What does the starting design look like, and how does it sit on its target? The target is a DUF6879 domain-containing protein, a family whose name marks its function as unknown. The binder is a 67-residue minibinder. Every structure here is a computer model, and every outcome comes from predicted interface scores, not from affinities measured in a lab.

Target sequence: MPSSVPSFAELLGQTEQSAVHLELRDFYAPTERFEAWRRGERIDWEDRESWWHPYDQLIADTVARGVAIRRTRVVSEPVSEYIRWEHYVTHANVTAGEQVRWLPRRLTTNIPLPGNDFWLFDTTLLRVHHFSGDGVVVEDEITADAETVKLCFTAFEVVWKRAIPHHLYEI
Starting binder sequence: SEPEWPLEDMLDFLEQMARIDMPGVSEEILKRAIEKLRERFSSQKRFTLSDSENMYRVLREIIEELR

Here is the predicted structure of the unmutated complex.
Amino acid sequence: MPSSVPSFAELLGQTEQSAVHLELRDFYAPTERFEAWRRGERIDWEDRESWWHPYDQLIADTVARGVAIRRTRVVSEPVSEYIRWEHYVTHANVTAGEQVRWLPRRLTTNIPLPGNDFWLFDTTLLRVHHFSGDGVVVEDEITADAETVKLCFTAFEVVWKRAIPHHLYEI
Amino acid sequence: SEPEWPLEDMLDFLEQMARIDMPGVSEEILKRAIEKLRERFSSQKRFTLSDSENMYRVLREIIEELR
């Protein structure tokens, strides 16, 4: 039986115009893919079938419907090892059709930022990620509260305007 | 034609989605649920994104049974 809260895939499926994601952390819980990369394993980017993941396809299908997907990663410099890996794998996001930008945290001193990472769907519905101090998601909050949505979207737009497109961001 | 993945890639994707959608589920329960899901779908070799919708529904049901 489905939960009372739509899944991430259902939220993307219901999105008609835009989905935006703000990422604020320098570290998230490590995955097997990150650990493999740390050991020296590398993706053969020329062999798409070897790395094209169902998540990438979900994103590509969403973009093909006309939904604009934008992602901004606010990072501290020098970047952490985890962020270096995220930068390396961002080629997959871009290939799937996401627009990805990076903003050094040192450039956010005059930006009021929300405390938490989030997705915002169609500028109306927030999915807010609550992380433990160790980078594990411990709770997601779904809200359409107009004041909260406006604050988060405003912050996203300010960050987006200042952020550096992925292909221009060198680490 | 529609892209297809082996079972293990699909299970990895579904686990990722469950961690996003159900963050309160313990690591032990999630791993046990994935194991049960693997057994349920072990006779099929290739999976599409469309297949994942039913598989995820089943995964959520298994997680709720184990909680």
């Amino acid at each position: 039986m489905p939960s009372s809260v739509p899944s991430f895939a259902e939220l993307l499926g219901q999105t008609e115009q835009s989905a935006v994601h703000l990422e604020l952390r320098d570290f998230y819980a490590p995955t097997e893919r990150f650990e493999a990369w740390r050991r020296g394993e590398r993706i053969d980017w020329e062999d798409r079938e070897s790395w094209w993941h169902p998540y990438d396809q979900l994103i590509a299908d969403t973009v093909a419907r006309g939904v604009a997907i934008r992602r901004t990663r606010v990072v501290s410099e020098p970047v952490s090892e985890y962020i270096r890996w995220e930068h390396y794998v961002t080629h997959a996001n871009v290939t799937a059709g996401e627009q990805v930008r990076w903003l050094p945290r040192r450039l956010t001193t005059n930006i009021p930022l929300p405390g938490n990472d989030f997705w915002l769907f169609d500028t109306t519905l927030l999915r807010v990620h609550h992380f433990s101090g160790d980078g594990v998601v411990v709770e997601d909050e779904i809200t359409a509260d107009a004041e909260t949505v406006k604050l988060c979207f405003t912050a996203f737009e300010v960050v987006w305007k200042r952020a550096i497109p992925h292909h221009l961001y060198e680490i | 034609s529609e892209p297809e993945w082996p079972l293990e890639d699909m299970l990895d994707f579904l686990e990722q989605m469950a961690r996003i959608d159900m963050p309160g589920v313990s690591e032990e329960i999630l791993k046990r649920a994935i194991e049960k899901l693997r057994e349920r779908f072990s006779s099929q070799k290739r999976f599409t994104l469309s297949d994942s919708e039913n598989m995820y529904r089943v995964l959520r049901e298994i997680i709720e049974e184990l909680r």

The binder lays its first helix, the loops on either side of it and one residue of its third helix against the target. In the model, binder Phe13 sits among target His53, Pro54, Tyr55 and Leu58, with binder Trp5 and Leu49 close by on Pro54 and Gln57. Trp5 also hydrogen-bonds to the backbone of target Trp52. Binder Asp12 forms a salt bridge with target Arg33 and a hydrogen bond with His53. Further along, binder Asp21 pairs with target Arg127 and hydrogen-bonds to the backbone of Phe8, while binder Pro23 rests on Val137, Val138 and Glu139.

The first step combines three edits: proline 3 to isoleucine, aspartate 9 to leucine and phenylalanine 13 to methionine. Pro3 lies on target Gln57, Asp9 only grazes His53 and Pro54, and Phe13 fills the patch described above. Do these substitutions tend to improve or spoil binding to the target?

They are predicted to spoil it, by a wide margin, so the starting design remains the current lead. The model finds no trustworthy placement for the variant, so its new contacts can't be read. Losing the aromatic ring at 13 may contribute, but the three edits are not separated.

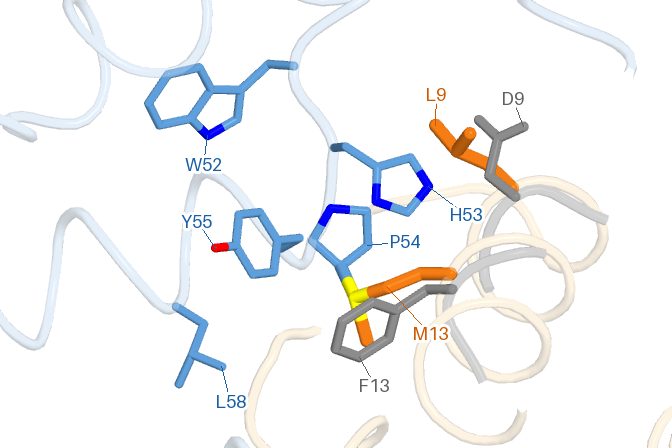
Close-up of phenylalanine 13 to methionine and aspartate 9 to leucine, with the old side chains gray, the new ones orange and target Trp52, His53, Pro54, Tyr55 and Leu58 blue. Only one of the repeated predictions is pictured each time, with dashes for its possible hydrogen bonds; the description keeps to bonds found in a majority of the models.

Isoleucine 62 to glutamate is a single edit on the third helix, at a residue with no steady contact with the target. Is this variant worse at binding than the current lead?

No, it is predicted to be better, and glutamate 62 is carried forward. The new side chain doesn't touch the target either, so the contacts don't explain the gain. Perhaps a charged residue simply suits a position exposed to water better than a greasy one.

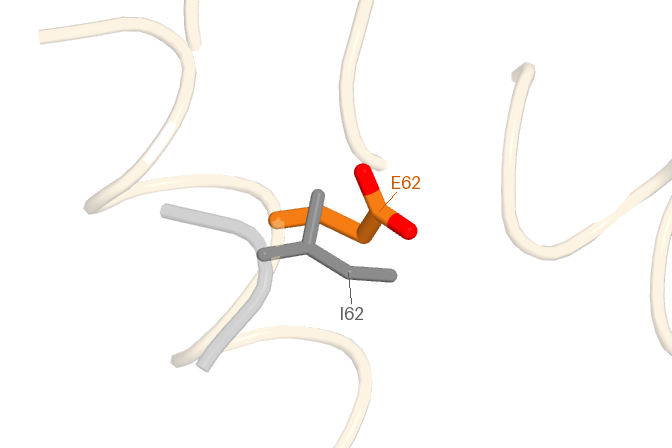
Close-up of isoleucine 62 to glutamate, where no target residue is close enough to be drawn.

Next come phenylalanine 13 to isoleucine, glutamine 16 to tyrosine and arginine 60 to threonine, all in one step. Phe13 packs against target His53, Pro54 and Tyr55, Gln16 against Tyr55, and Arg60 just brushes Ser7. Is this a gain-of-affinity combination?

No, the predicted affinity falls sharply, and the current lead stands. The binder settles in a different pose. Ile13 keeps only Pro54, Tyr16 moves to Leu58 and Asp61, with a hydrogen bond to Asp61, and Thr60 has no steady contact. The smaller, non-aromatic side chain at 13 may hold the patch less well, though the edits can't be judged one by one.

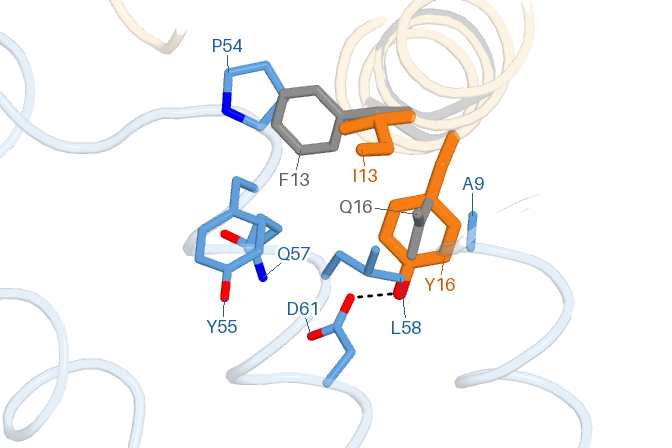
Close-up of phenylalanine 13 to isoleucine and glutamine 16 to tyrosine, the old binder laid onto the new pose, with target Ala9, Pro54, Tyr55, Gln57, Leu58 and Asp61.

Sorry for my English, but I want to ask about arginine 60 to glutamine, where the arginine only skims target Ser7: after this edit, is the binding going down?

No, it stays about level in the prediction, and the current lead keeps its arginine. Gln60 makes no steady contact with the target. So little was touching here that there was probably little to lose.

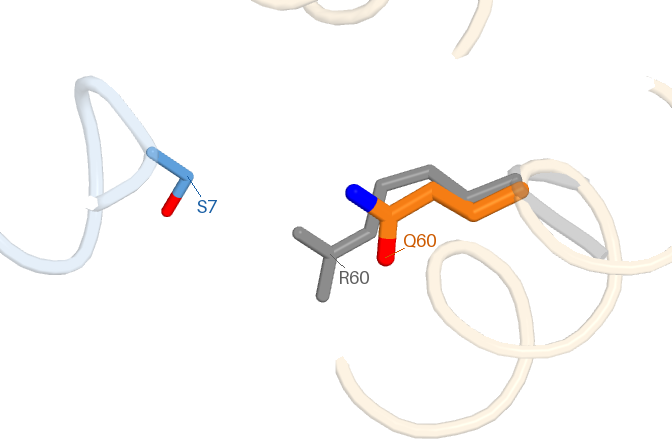
Close-up of arginine 60 to glutamine, with target Ser7.

Leucine 49 to histidine changes the third helix where it meets the target. Leu49 packs on Pro54, Gln57 and Leu58. Does the variant hold on more tightly?

Seemingly not; its predicted grip loosens greatly, and the current lead is unchanged. No dependable pose emerges, so the histidine's contacts are unknown. As this edit stands alone, the loss belongs to it. A likely reason is that histidine is more polar than leucine and less at home beside Pro54 and Leu58.

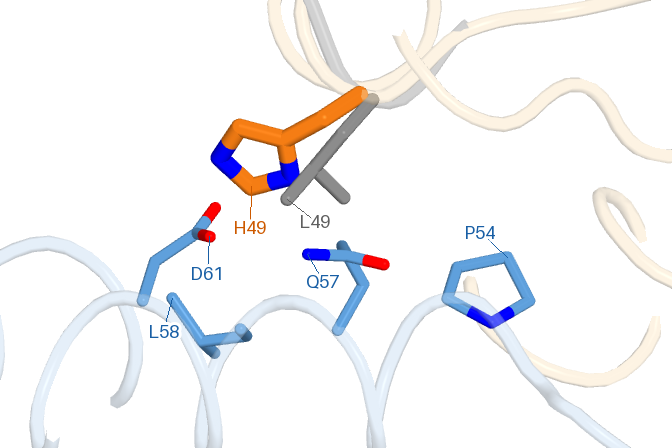
Close-up of leucine 49 to histidine, with target Pro54, Gln57, Leu58 and Asp61.

Now phenylalanine 13 to threonine, aspartate 21 to tyrosine and proline 23 to alanine arrive together. Phe13 covers target His53, Pro54 and Tyr55. Asp21 touches Ser7, bonds to the backbone of Phe8 and pairs with Arg127. Pro23 lies along Val137, Val138, Glu139 and Asp140. I would appreciate knowing whether this set tends to improve or spoil binding.

It tends to spoil it, and the computed drop is large, so none of the three is kept. The model can't place the variant with confidence. Tyrosine has no negative charge to offer Arg127, which may be part of the trouble, but the shares of the three edits remain unknown.

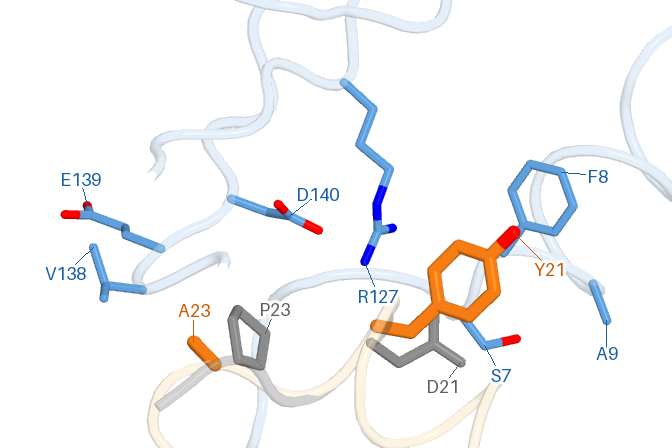
Close-up of aspartate 21 to tyrosine and proline 23 to alanine, the variant laid onto the earlier design's pose, with target Ser7, Phe8, Ala9, Arg127, Val138, Glu139 and Asp140.

Tryptophan 5 to phenylalanine, leucine 49 to isoleucine and glutamate 64 to arginine make up the next step. Trp5 packs on target His53, Pro54 and Gln57 and hydrogen-bonds to the backbone of Trp52; Leu49 covers Pro54, Gln57 and Leu58; Glu64 hardly meets Met1. Is the variant worse than the current lead?

Yes, it is predicted to be far worse, and the current lead stays. Phe5 still packs on His53, Pro54 and Gln57, and on Trp52 too, but its side chain can't hydrogen-bond, which may matter. Ile49 loses Leu58, and Arg64 finds no steady partner. Binder Asp9 gains Pro54 and Met17 gains Phe8, without rescuing the result. The edits are not separated.

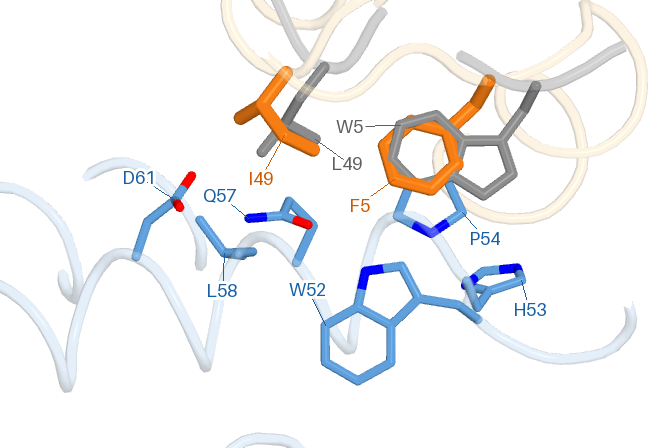
Close-up of tryptophan 5 to phenylalanine and leucine 49 to isoleucine, with target Trp52, His53, Pro54, Gln57, Leu58 and Asp61.

Is the trio of phenylalanine 13 to methionine, leucine 49 to tyrosine and glutamate 64 to glutamine a gain-of-affinity change? Phe13 and Leu49 share target Pro54, with His53 and Tyr55 beside the first and Gln57 and Leu58 beside the second. Glu64 is at most a faint neighbor of Met1.

No, the predicted affinity drops heavily, and the current lead holds. Once more there is no reliable pose to read. Two residues in the greasy patch change at once, which may disturb its packing, but no single edit can be blamed.

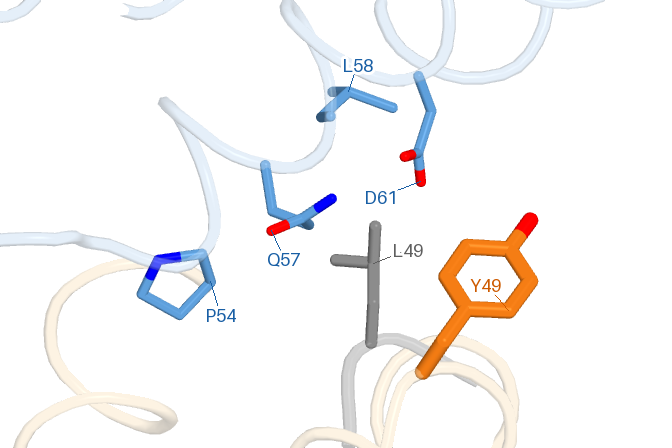
Close-up of leucine 49 to tyrosine, the variant laid onto the earlier design's pose, with target Pro54, Gln57, Leu58 and Asp61.

Sorry again for my English: with proline 3 to asparagine, aspartate 12 to histidine and aspartate 21 to serine, is the binding going down? Pro3 packs on target Gln57. Asp12 bridges to Arg33 and hydrogen-bonds with His53, and Asp21 makes its salt bridge with Arg127 while holding the Phe8 backbone and touching Ser7.

Yes, it goes down a long way in the prediction, and the current lead is kept. The variant has no pose worth trusting. Both aspartates that face target arginines lose their negative charge, a plausible cause, though asparagine 3 can't be ruled out.

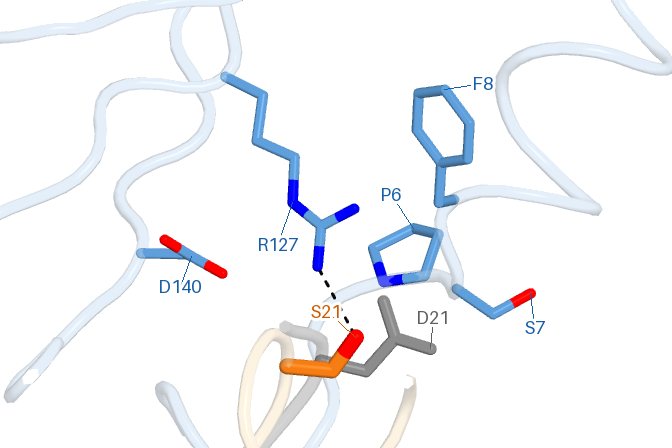
Close-up of aspartate 21 to serine, with target Pro6, Ser7, Phe8, Arg127 and Asp140.

Does aspartate 9 to methionine, alone, help the binder hold on more tightly? The aspartate barely reaches target His53 and Pro54.

Seemingly yes: the variant is predicted to bind better and becomes the current lead, so methionine 9 is carried forward. Met9 now packs properly on both His53 and Pro54. An apolar side chain probably suits the proline better than a charged one.

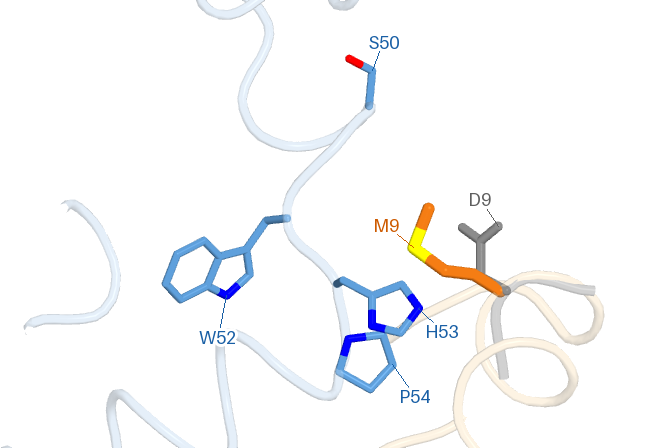
Close-up of aspartate 9 to methionine, with target Ser50, Trp52, His53 and Pro54.

Phenylalanine 13 to alanine tests that position by itself, where the ring packs on target His53, Pro54 and Tyr55. Does the edit tend to improve or spoil binding?

It is predicted to spoil it badly, and phenylalanine stays in the current lead. Ala13 still meets His53 and Pro54 but loses Tyr55, and binder Met9 shifts from Pro54 to Trp51. Alanine is probably too small to fill the space.

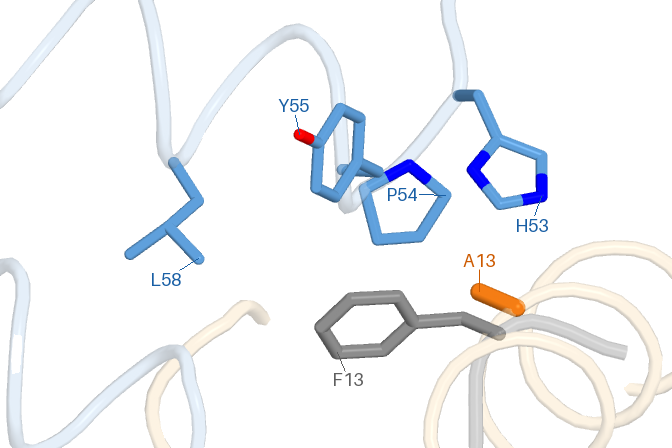
Close-up of phenylalanine 13 to alanine, with target His53, Pro54, Tyr55 and Leu58.

Three edits come next: glutamine 16 to methionine, isoleucine 20 to methionine and arginine 67 to glutamine. Gln16 scarcely touches target Arg33 and His53, Ile20 gives a backbone hydrogen bond to Arg127, and Arg67 has no steady contact. Is this variant worse than the current lead?

No, it is predicted to be better, and all three edits are carried forward. Met16 packs on Tyr55, and Met20 packs on Phe8 while keeping the backbone bond to Arg127. Gln67 remains without a steady contact. The added apolar contact with two aromatic residues is a likely reason, but the gain can't be divided among the edits.

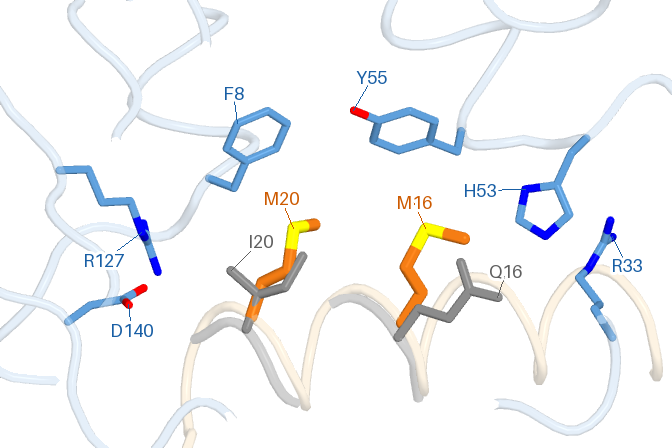
Close-up of isoleucine 20 to methionine and glutamine 16 to methionine, with target Phe8, Arg33, His53, Tyr55, Arg127 and Asp140.

Is methionine 16 to valine a gain-of-affinity edit, given that Met16 packs on target Tyr55?

No, it reduces the predicted affinity, and methionine 16 remains. Val16 loses Tyr55 and only grazes Arg33. Valine is shorter, which probably explains the lost contact.

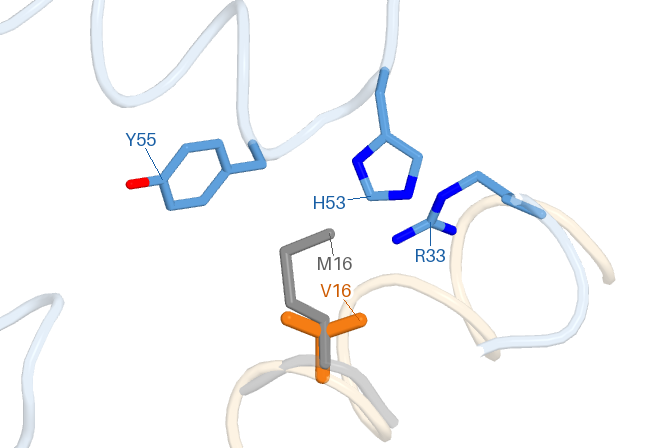
Close-up of methionine 16 to valine, with target Arg33, His53 and Tyr55.

Phenylalanine 13 to tryptophan puts a larger aromatic where the ring packs on target His53, Pro54 and Tyr55. Sorry for my English, but does the binding go down?

Yes, it goes down in the prediction, and the current lead keeps phenylalanine. Trp13 holds all three contacts and adds Leu58, yet binder Met10 loses Pro54. The bulkier side chain may crowd its neighbor.

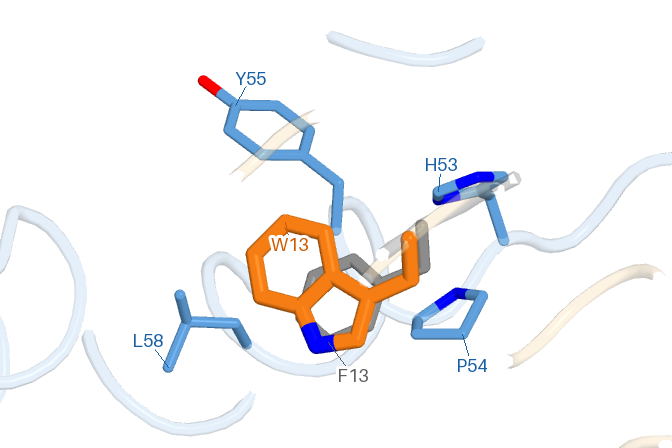
Close-up of phenylalanine 13 to tryptophan, with target His53, Pro54, Tyr55 and Leu58.

With proline 3 to leucine, at the residue that lies on target Gln57, does the variant grip more tightly?

Seemingly not; its predicted grip stays similar, and proline 3 is kept. Leu3 also packs on Gln57, so one apolar side chain seems to stand in for the other.

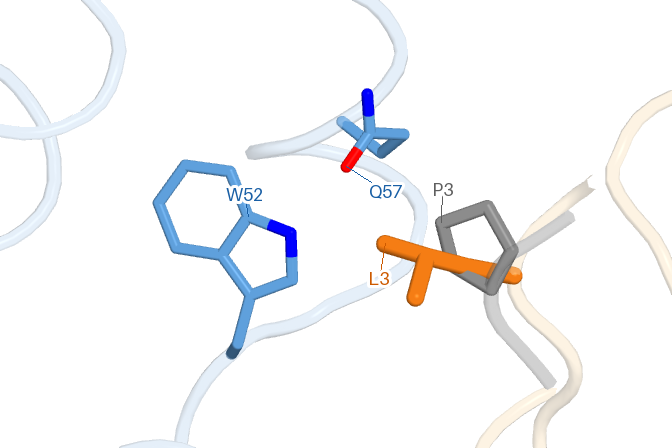
Close-up of proline 3 to leucine, with target Trp52 and Gln57.

At the same position, does proline 3 to threonine, which again puts the packing on target Gln57 at stake, improve or spoil binding?

Seems to do neither: the prediction is about the same, and the current lead stands. Thr3 makes only slight contact with Trp52 and Gln57. Weaker contact at no clear cost suggests that this spot contributes little.

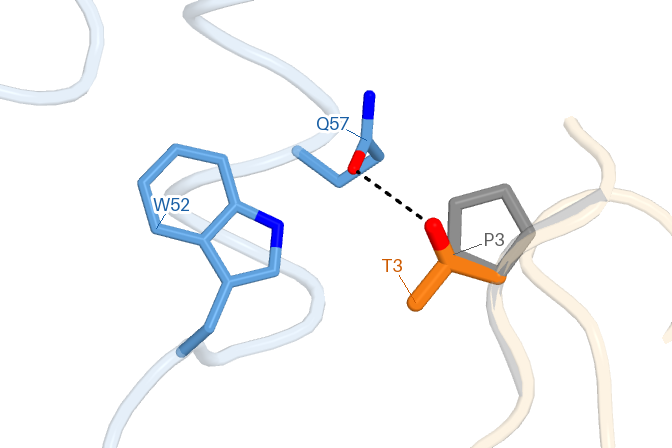
Close-up of proline 3 to threonine, with target Trp52 and Gln57.

Phenylalanine 13 to histidine swaps one aromatic ring for a more polar one, beside target His53, Pro54 and Tyr55. Is the variant worse than the current lead?

Yes, it is predicted to be worse, and phenylalanine stays. His13 packs on the same three residues, so the contact list doesn't explain the loss. The ring's greater polarity is a possible reason.

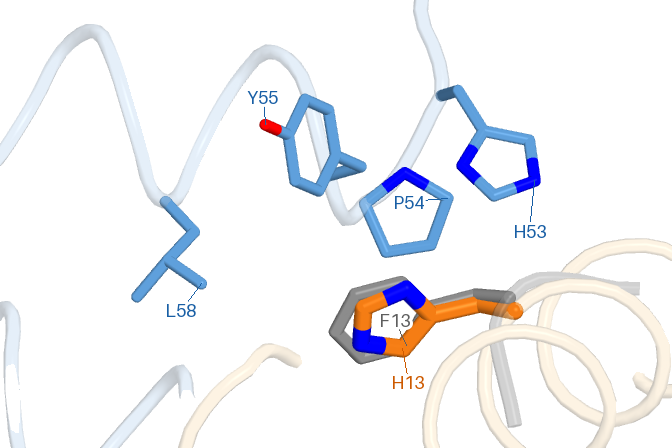
Close-up of phenylalanine 13 to histidine, with target His53, Pro54, Tyr55 and Leu58.

Which design is the overall best, then? It is the lead that carries methionine 9, methionine 16, methionine 20, glutamate 62 and glutamine 67, and it is predicted to be far better than the start.

Final binder sequence: SEPEWPLEMMLDFLEMMARMDMPGVSEEILKRAIEKLRERFSSQKRFTLSDSENMYRVLREEIEELQ

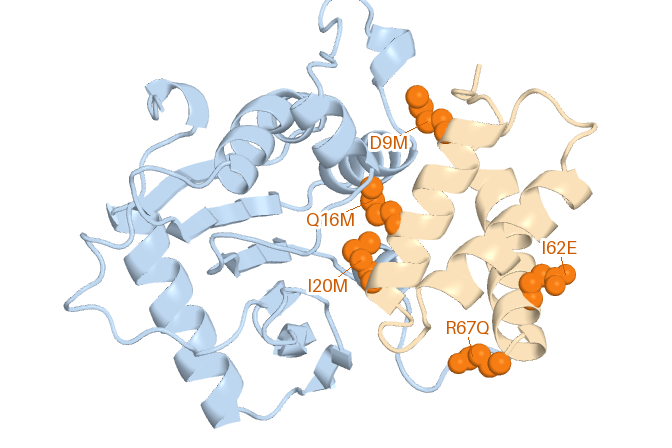
The whole final complex, with the target pale blue, the binder pale orange and the side chains that differ from the start shown as orange spheres.

So what does this target want from a binder? The predictions favor a greasy first helix against target His53, Pro54, Tyr55 and Phe8. Position 13 is the most thoroughly tested, and phenylalanine suits it best: alanine, tryptophan and histidine each lose on their own, and methionine, isoleucine and threonine appear only in losing combinations. Methionine helps at position 9. It also looks good at 16, where valine is worse, and at 20, though the gain at 16 and 20 came as part of a set.

Position 49 favors leucine. Histidine alone is costly there, while isoleucine and tyrosine fail only in company. Aspartates 12 and 21 face target arginines, so keeping their negative charge seems wise, although their replacements were never tried singly. The same caution applies to tryptophan 5 and proline 23.

Position 3 is forgiving, since leucine and threonine each change little, and so is position 60 with glutamine. Glutamate 62 helps without touching the target, a reminder that contacts don't account for everything. What the predictions advise against is shrinking, enlarging or adding polarity at position 13, and placing histidine at 49.